# Nanobody substitutions against a Kocuria SRPBCC family protein

The target is an SRPBCC family protein from Kocuria: MDMTVTRTGPARPADVWAHYEQLDLWSTWAPHLTRVRSDVRTLRPGAEGTVTAVGLIPVPFWVLTVQPSLWRWSWRVRLGPVALLLEHDVAPAAGGGCRAGITVHGPAPVLLAYRPLMSWALRRLVRVTTPG

The starting nanobody, numbered sequentially like the target: QVQLQESGGGLVQAGGSLRLSCAASGSLSSIDFAGWYRQAPGKEREFVAAITSGGRTIYADSVKGRFTISRDNAKNTVYLQMNSLKPEDTAVYYCAVDPKGSRRHDYWGQGTQVTVSS

Predicted complex (target, then binder):
Amino acid sequence: MDMTVTRTGPARPADVWAHYEQLDLWSTWAPHLTRVRSDVRTLRPGAEGTVTAVGLIPVPFWVLTVQPSLWRWSWRVRLGPVALLLEHDVAPAAGGGCRAGITVHGPAPVLLAYRPLMSWALRRLVRVTTPG
Amino acid sequence: QVQLQESGGGLVQAGGSLRLSCAASGSLSSIDFAGWYRQAPGKEREFVAAITSGGRTIYADSVKGRFTISRDNAKNTVYLQMNSLKPEDTAVYYCAVDPKGSRRHDYWGQGTQVTVSS
């Protein structure tokens, strides 16, 4: 199953992208991801690591593509026996601000259960300010 | 256990085409993710293309529009069609798979050399 969630908001597209690029910022907009451990601090192809979901669940990840000039990136995560493939995009919105999207490939029950959390994280992401 | 054998590499002139094959022993239908990576001398191994069990594809920006990944479950084989080859595509190409239920991320093949002459 493929599922796409999008949100629009007032953040600048470059600020949304910066919040993807800087791994230590992930917990600031996706609060269900409580810890990120990685071999890198800045998102790059081939990066590996583990996010801790809801303070308890280790979720290994592998970054596949990072296209900063297009504000797109993709990665795999493994939630127990389940593998998910995620693609992220950011774009300017027609009325100003940004649009952020996540396309996820995986088992339908898992995607449907995860959709509310993805939607919540995206709503926070599209309202972020410039880091720093 | 999954064992991988790559084939189809070789020497080709710039602008030419090659088709890489990766034959998997074991059950390909249990593989969540199959892909191609490459490593040029003195460089890190980089992602090229991937295909999921549901047929979704992802490509590195440097190959998008030129390379096509596909799978044939009846032949237990993953392919990489490489068109419009450039000298910077010169590398050892590796097939990798991630079987369903595995705690390890990938099983890797031995690699096949692709050399693109100008």
């Amino acid at each position: 199953m493929d599922m796409t969630v999008t949100r629009t908001g007032p953040a600048r597209p470059a600020d949304v992208w910066a919040h993807y690029e800087q791994l230590d910022l992930w917990s600031t907009w996706a609060p269900h991801l409580t810890r990120v451990r990685s071999d890198v601090r800045t998102l790059r192809p081939g990066a590996e690591g583990t996010v801790t979901a809801v303070g308890l669940i280790p979720v290994p990840f592998w970054v596949l593509t990072v296209q900063p000039s297009l504000w797109r990136w993709s990665w795999r995560v493994r939630l127990g026996p389940v593998a998910l493939l995620l693609e992220h995009d950011v774009a300017p919105a027609a009325g100003g601000g940004c649009r952020a999207g996540i396309t996820v490939h995986g088992p339908a029950p898992v995607l449907l259960a995860y959709r509310p959390l993805m939607s919540w994280a995206l709503r926070r992401l599209v309202r972020v300010t410039t880091p720093g | 256990q999954v064992q991988l054998q790559e084939s189809g590499g070789g020497l080709v002139q710039a602008g030419g085409s090659l088709r890489l094959s990766c034959a998997a022993s074991g059950s390909l239908s249990s593989i969540d993710f199959a892909g191609w990576y490459r490593q040029a001398p003195g460089k890190e191994r980089e992602f090229v293309a991937a295909i999921t069990s549901g047929g979704r594809t992802i490509y590195a920006d440097s190959v998008k529009g030129r390379f096509t990944i596909s799978r044939d479950n009846a032949k237990n084989t993953v392919y990489l069609q490489m068109n419009s080859l450039k000298p910077e595509d010169t590398a050892v190409y590796y097939c990798a798979v991630d079987p369903k239920g595995s705690r390890r991320h990938d099983y890797w093949g031995q690699g096949t050399q692709v050399t693109v002459s100008s």

All structures and binding effects described here are computed, and none has been measured.

## CDR2 and the strands around target Leu85

The first design combines Arg56Ala in CDR2 with Pro99Ile and Gly101Leu in CDR3. Binder Arg56 forms salt bridges with target Asp2 and Glu87 and lies against target Leu85 and His105, while the other two residues only graze the region of target Arg78. Predicted affinity falls, and the starting nanobody remains the reference. No reliable complex emerges. Alanine may be too short to cover Leu85 and His105, though the CDR3 changes could also be responsible.

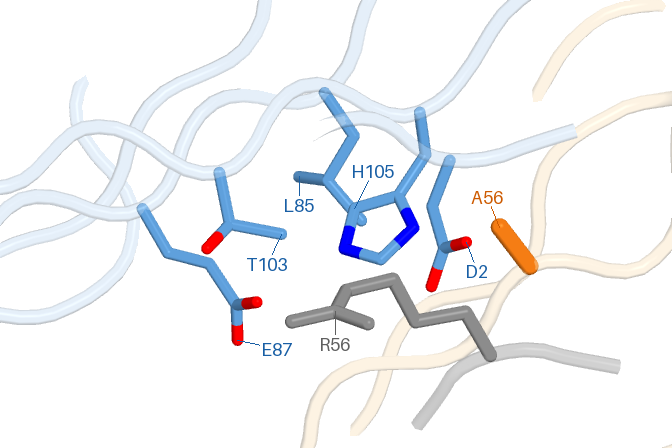
Arg56Ala, with the old side chain in gray, the new one in orange, and target Asp2, Leu85, Glu87 and His105 in blue. Each close-up shows one of several predicted models, with close polar atoms joined by dashes; the text goes by what most predictions agree on, which may be fewer bonds.

Next come Phe33Asp in CDR1, Thr52Ser in CDR2 and His105Ala in CDR3. Phe33 rests on target Leu64 and Arg76, and Thr52 touches target Leu85 and hydrogen-bonds to target His105. The binder's own His105 contacts target Trp62 and Arg76. Predicted binding is much weaker, with no dependable pose. All three side chains shrink, and a charge beside Leu64 is plausibly costly.

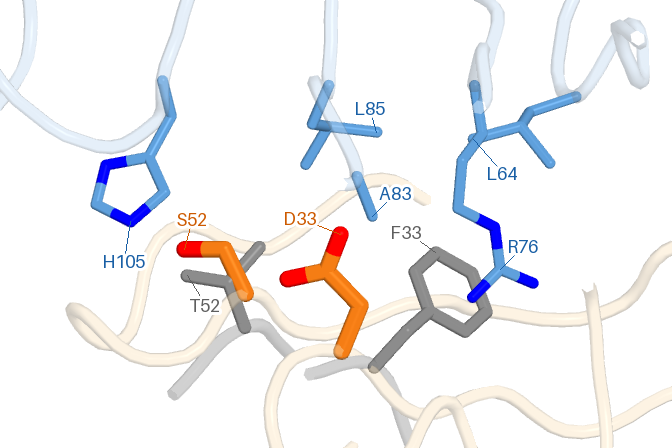
Phe33Asp and Thr52Ser near target Leu64, Arg76, Leu85 and His105.

Thr52Glu, Arg56Tyr and Ile58Leu alter CDR2 alone. The original residues all meet target Leu85, and Ile58 also touches target Ser74 and Glu87. The combination is computed to be unfavorable, and its placement is uncertain. Adding a negative charge while removing a positive one may suit this acidic neighborhood poorly.

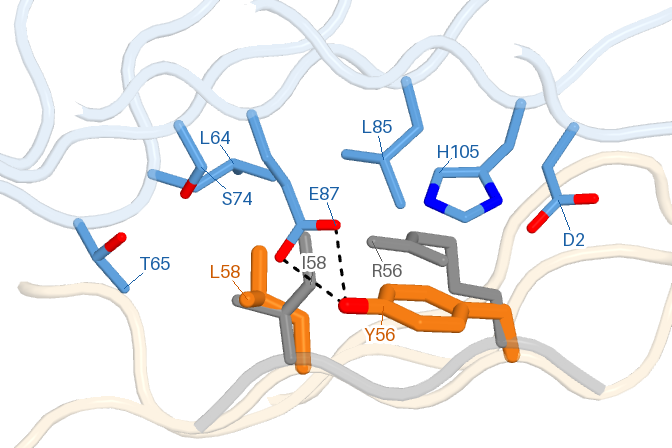
Arg56Tyr and Ile58Leu near target Asp2, Ser74, Leu85 and Glu87.

## CDR2, CDR3 and the surface around target Trp62

Another design pairs Arg56Phe with Asp98Glu and Asp106Ser in CDR3. Arg56 has the contacts described above, Asp98 forms salt bridges with target Arg76 and Arg78, and Asp106 has no lasting partner. Predicted affinity rises, making this design the reference.

The binder settles into a shifted pose. Phe56 still covers target Leu85 and His105, so the arginine's salt bridges appear dispensable here. The longer Glu98 keeps both of its arginine partners and reaches target Trp62. Ser106 also touches Trp62 and hydrogen-bonds to target Glu48, which an aspartate would tend to repel. Binder Phe33 gains target Trp62 and Leu85, and Tyr37 gains Pro45, while Ile58 loses Glu87 and Asp61 loses Gln67. No single substitution can be credited.

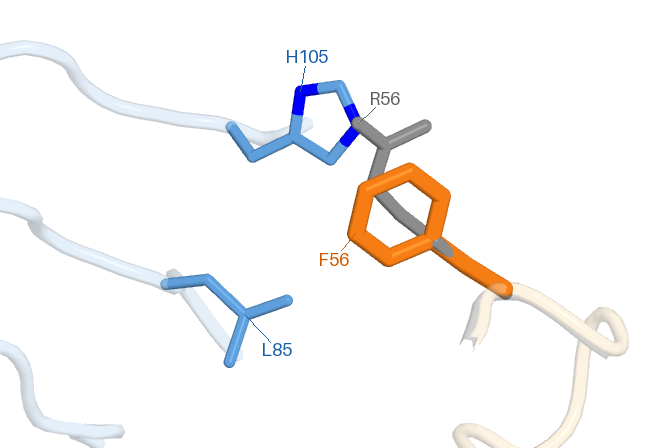
Arg56Phe beside target Leu85 and His105, with the old binder laid onto the new pose.

Ala96Thr, Ser102Leu and Arg103Lys all lie in CDR3. Ala96 sits against target Trp62, whereas Ser102 and Arg103 only brush target Arg78 and Pro60, respectively. Predicted affinity drops sharply, and the model finds no convincing complex. A branched threonine may crowd the tryptophan where alanine fits.

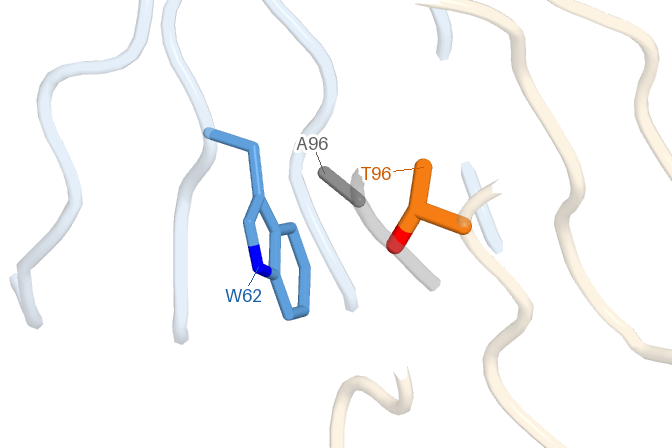
Ala96Thr beside target Trp62.

Ile58Tyr is tested alone, replacing a CDR2 residue that now touches only target Leu85. Predicted binding is much stronger, and the tyrosine joins the reference. Its ring spans target Leu64, Ser74, Leu85 and Glu87, and it hydrogen-bonds to Ser74. Binder Phe33 and Phe56 give up their contact with Leu85. The gain belongs to this substitution, probably because a flat ring with a polar tip suits a patch of mixed leucines and polar residues.

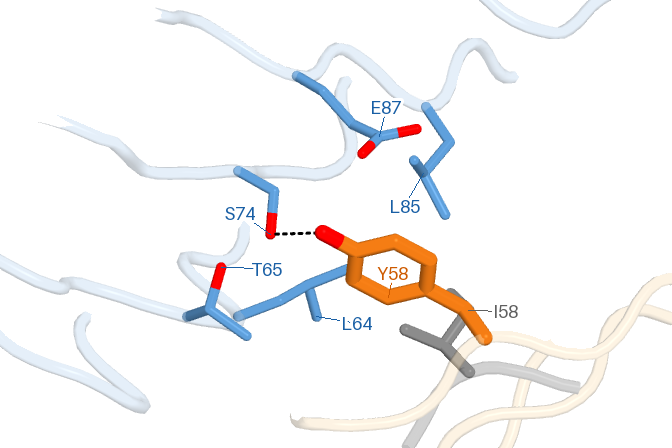
Ile58Tyr among target Leu64, Ser74, Leu85 and Glu87.

## The three loops and the target's central strands

Asp32Glu in CDR1 is combined with Val97Phe and Arg103Trp in CDR3. Asp32 forms a salt bridge with target Arg76, Val97 skims target Trp62, and Arg103 lightly meets target Pro60 and Arg78. The set is computed to be strongly unfavorable and yields no trustworthy pose. Glutamate preserves the charge, so its extra length or the bulky new rings may be the obstacle.

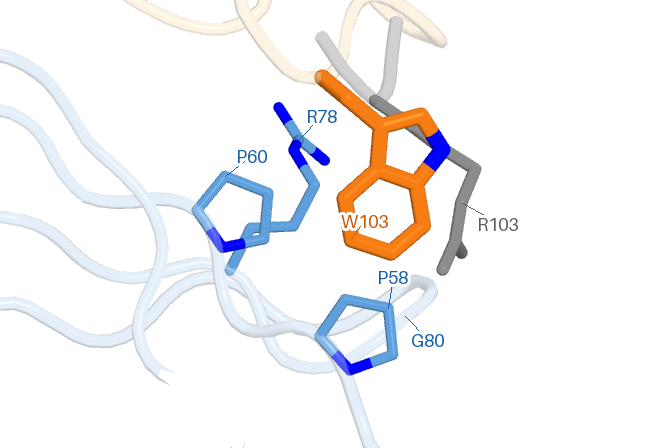
Arg103Trp near target Pro58, Pro60, Arg78 and Gly80.

Tyr58Glu, Ala96Ile and Ser106Asn change the tyrosine on the Leu85 patch and two residues that touch target Trp62, with Ser106 also bonded to target Glu48. Predicted affinity falls steeply, leaving the binder without a well-defined position. Glutamate removes the ring and brings a like charge toward target Glu87, while isoleucine may crowd Trp62. These possibilities cannot be separated.

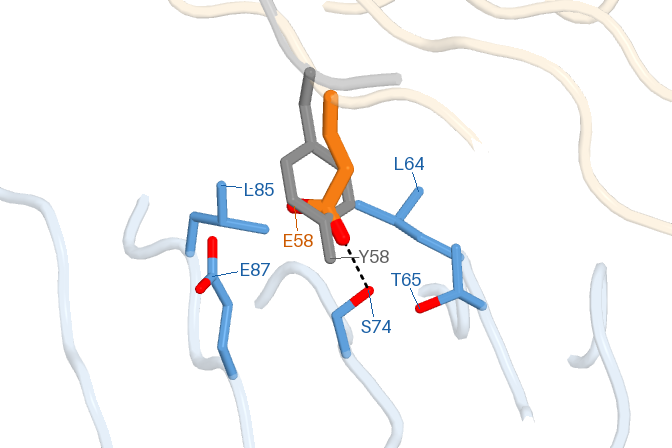
Tyr58Glu near target Leu64, Ser74, Leu85 and Glu87.

The next design carries Phe33Tyr, Ser102Asn and Arg103Tyr. In the reference, Phe33 nestles against target Trp62, Leu64 and Arg76, Ser102 has a backbone hydrogen bond with target Arg78, and Arg103 remains peripheral. Here predicted binding is far weaker, and the complex is unresolved. The added hydroxyl at position 33 may fit poorly, but this design cannot distinguish that from a disturbed CDR3.

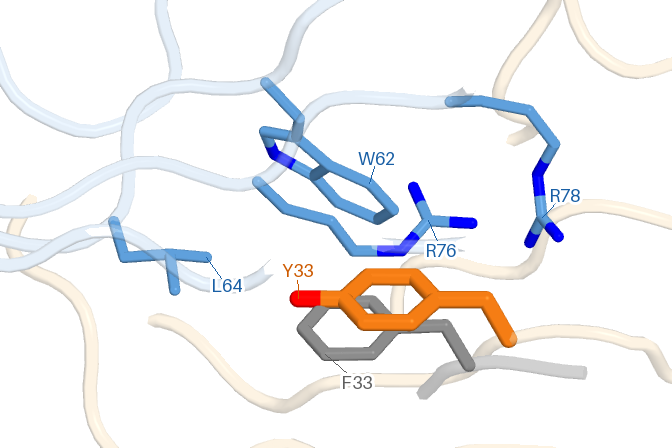
Phe33Tyr near target Trp62, Leu64, Arg76 and Arg78.

Leu28Ile in CDR1 comes with Pro99Leu and His105Ile in CDR3. None of the old residues holds a persistent contact in the current reference. Predicted affinity rises, and all three substitutions are carried forward. Ile105 now lies against target Glu48, Gly49 and Pro60, and binder Glu98 adds close packing with target Arg76. Ile28 and Leu99 make no lasting contact. Nonpolar coverage by Ile105 is the most visible explanation, although replacing the proline could also help by reshaping the loop.

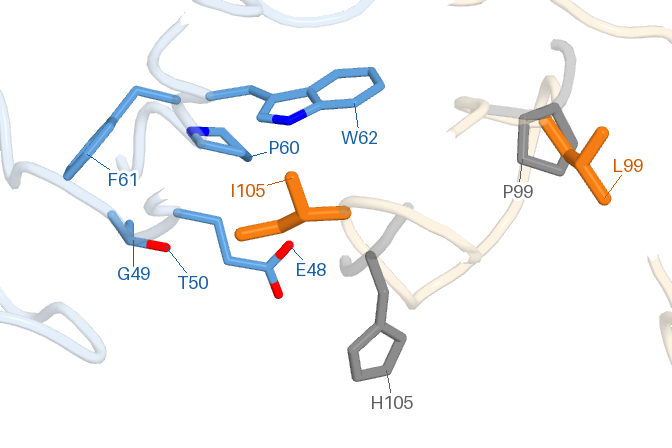
His105Ile and Pro99Leu, with target Glu48, Gly49, Pro60 and Trp62.

## CDR1, CDR2 and the surface around target Leu64

Phe33Tyr is now combined with Thr52Ser and Val97Thr. Phe33 retains its seat on target Trp62, Leu64 and Arg76, while Thr52 and Val97 just reach Arg76 and Trp62, respectively. The design is computed to be highly unfavorable. Tyr33 keeps Trp62 and Arg76 but loses Leu64, Ser52 has no stable contact, and Thr97 stays marginal. Binder Asp32 loses its salt bridge to Arg76 and Glu98 its packing there, though Ser106 gains a backbone hydrogen bond with target Glu48. A displaced ring may be unsettling its neighbors.

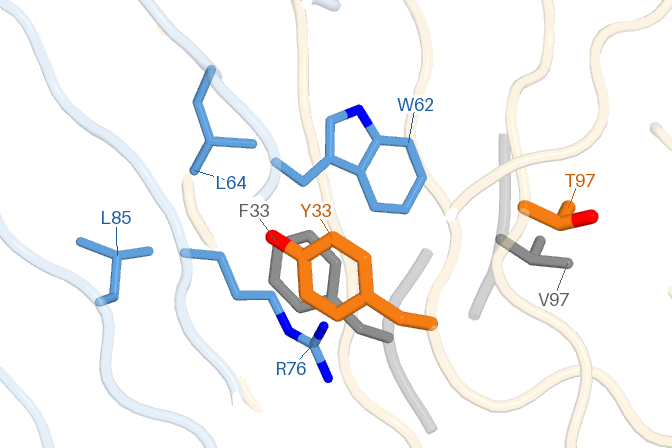
Phe33Tyr and Val97Thr near target Trp62, Leu64, Arg76 and Leu85.

Thr57Ala shortens a CDR2 residue with no regular target partner. Predicted affinity is essentially unchanged, and the reference keeps its threonine. Alanine makes no lasting contact either, consistent with a side chain outside the interface.

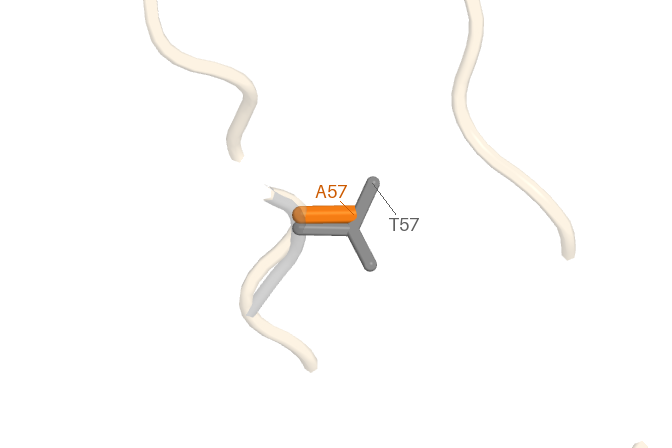
Thr57Ala, with no target residue close enough to be drawn.

Phe33Tyr on its own adds only a hydroxyl to the ring that meets target Trp62, Leu64 and Arg76. Predicted binding is much weaker, with no credible pose. This substitution is therefore sufficient for a large predicted loss, and probably contributes in the earlier combinations. The site may lack room or a hydrogen-bond partner for the hydroxyl.

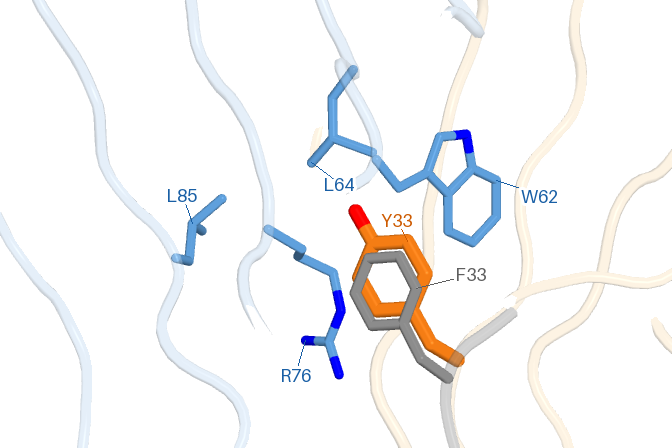
Phe33Tyr alone near target Trp62, Leu64, Arg76 and Leu85.

Phe33Leu puts a smaller, aliphatic side chain against the same target residues. Predicted affinity falls a long way, and the pose is again uncertain. Nonpolar character alone seems insufficient, suggesting that the size and flat shape of phenylalanine matter.

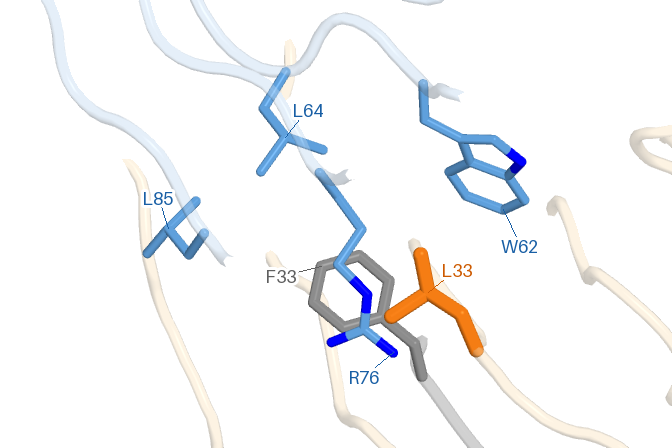
Phe33Leu near target Trp62, Leu64, Arg76 and Leu85.

Asp32Gly, Phe33Trp and Tyr58Trp are made together. Asp32 pairs with target Arg76 and Arg78, Phe33 covers Trp62, Leu64 and Arg76, and Tyr58 spans the Leu85 patch while bonding to Ser74. The result is computed to be strongly unfavorable, and no reliable arrangement is found. Glycine cannot form the salt bridges, and either tryptophan may be too large for its site.

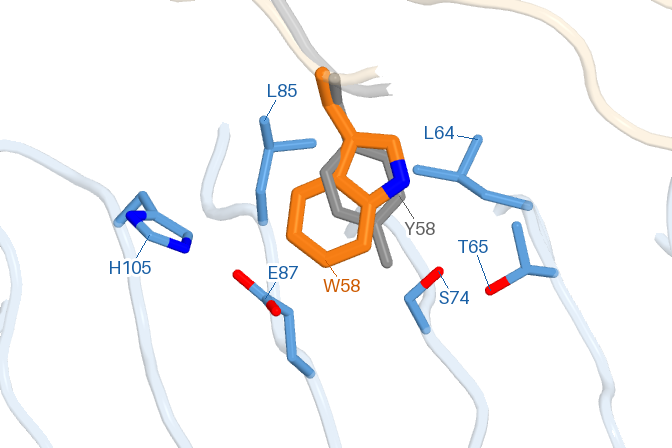
Tyr58Trp near target Leu64, Ser74, Leu85, Glu87 and His105.

## The whole interface

The best design carries Leu28Ile, Arg56Phe, Ile58Tyr, Asp98Glu, Pro99Leu, His105Ile and Asp106Ser. Its predicted binding is much stronger than that of the starting nanobody, and its interface is modelled with confidence.

Its sequence is: QVQLQESGGGLVQAGGSLRLSCAASGSISSIDFAGWYRQAPGKEREFVAAITSGGFTYYADSVKGRFTISRDNAKNTVYLQMNSLKPEDTAVYYCAVELKGSRRISYWGQGTQVTVSS

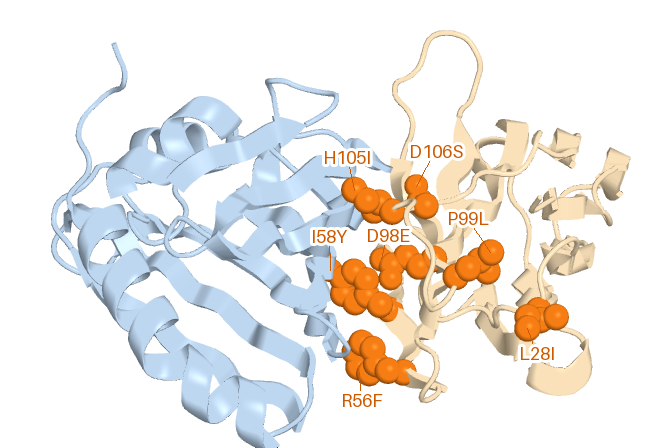
The final complex, with the target in pale blue, the binder in pale orange and the substituted side chains as orange spheres.

The predictions favor two aromatic anchors on the binder: phenylalanine at 33 against target Trp62, Leu64 and Arg76, and tyrosine at 58 across the Leu85 patch, hydrogen-bonded to Ser74. These have the clearest support, because single substitutions test them.

Evidence from combined substitutions favors acidic side chains at binder positions 32 and 98, facing target Arg76 and Arg78, and a small alanine at 96 against Trp62. It also favors phenylalanine at 56 on target His105, isoleucine at 105 beside Gly49 and Pro60, and serine at 106 bonded to Glu48.

The unchanged framework completes the modelled interface. Binder Tyr37 contacts target Pro45, Gly46, Trp62 and Val63, Phe47 covers Leu64 and Thr65, Trp108 meets Gly46, and Glu44 pairs with target Arg44.

Above all, the predictions argue against replacing Phe33, even with tyrosine or leucine. More tentatively, they disfavor enlarging Ala96, putting glutamate or tryptophan at 58, and adding bulky rings at 97 or 103.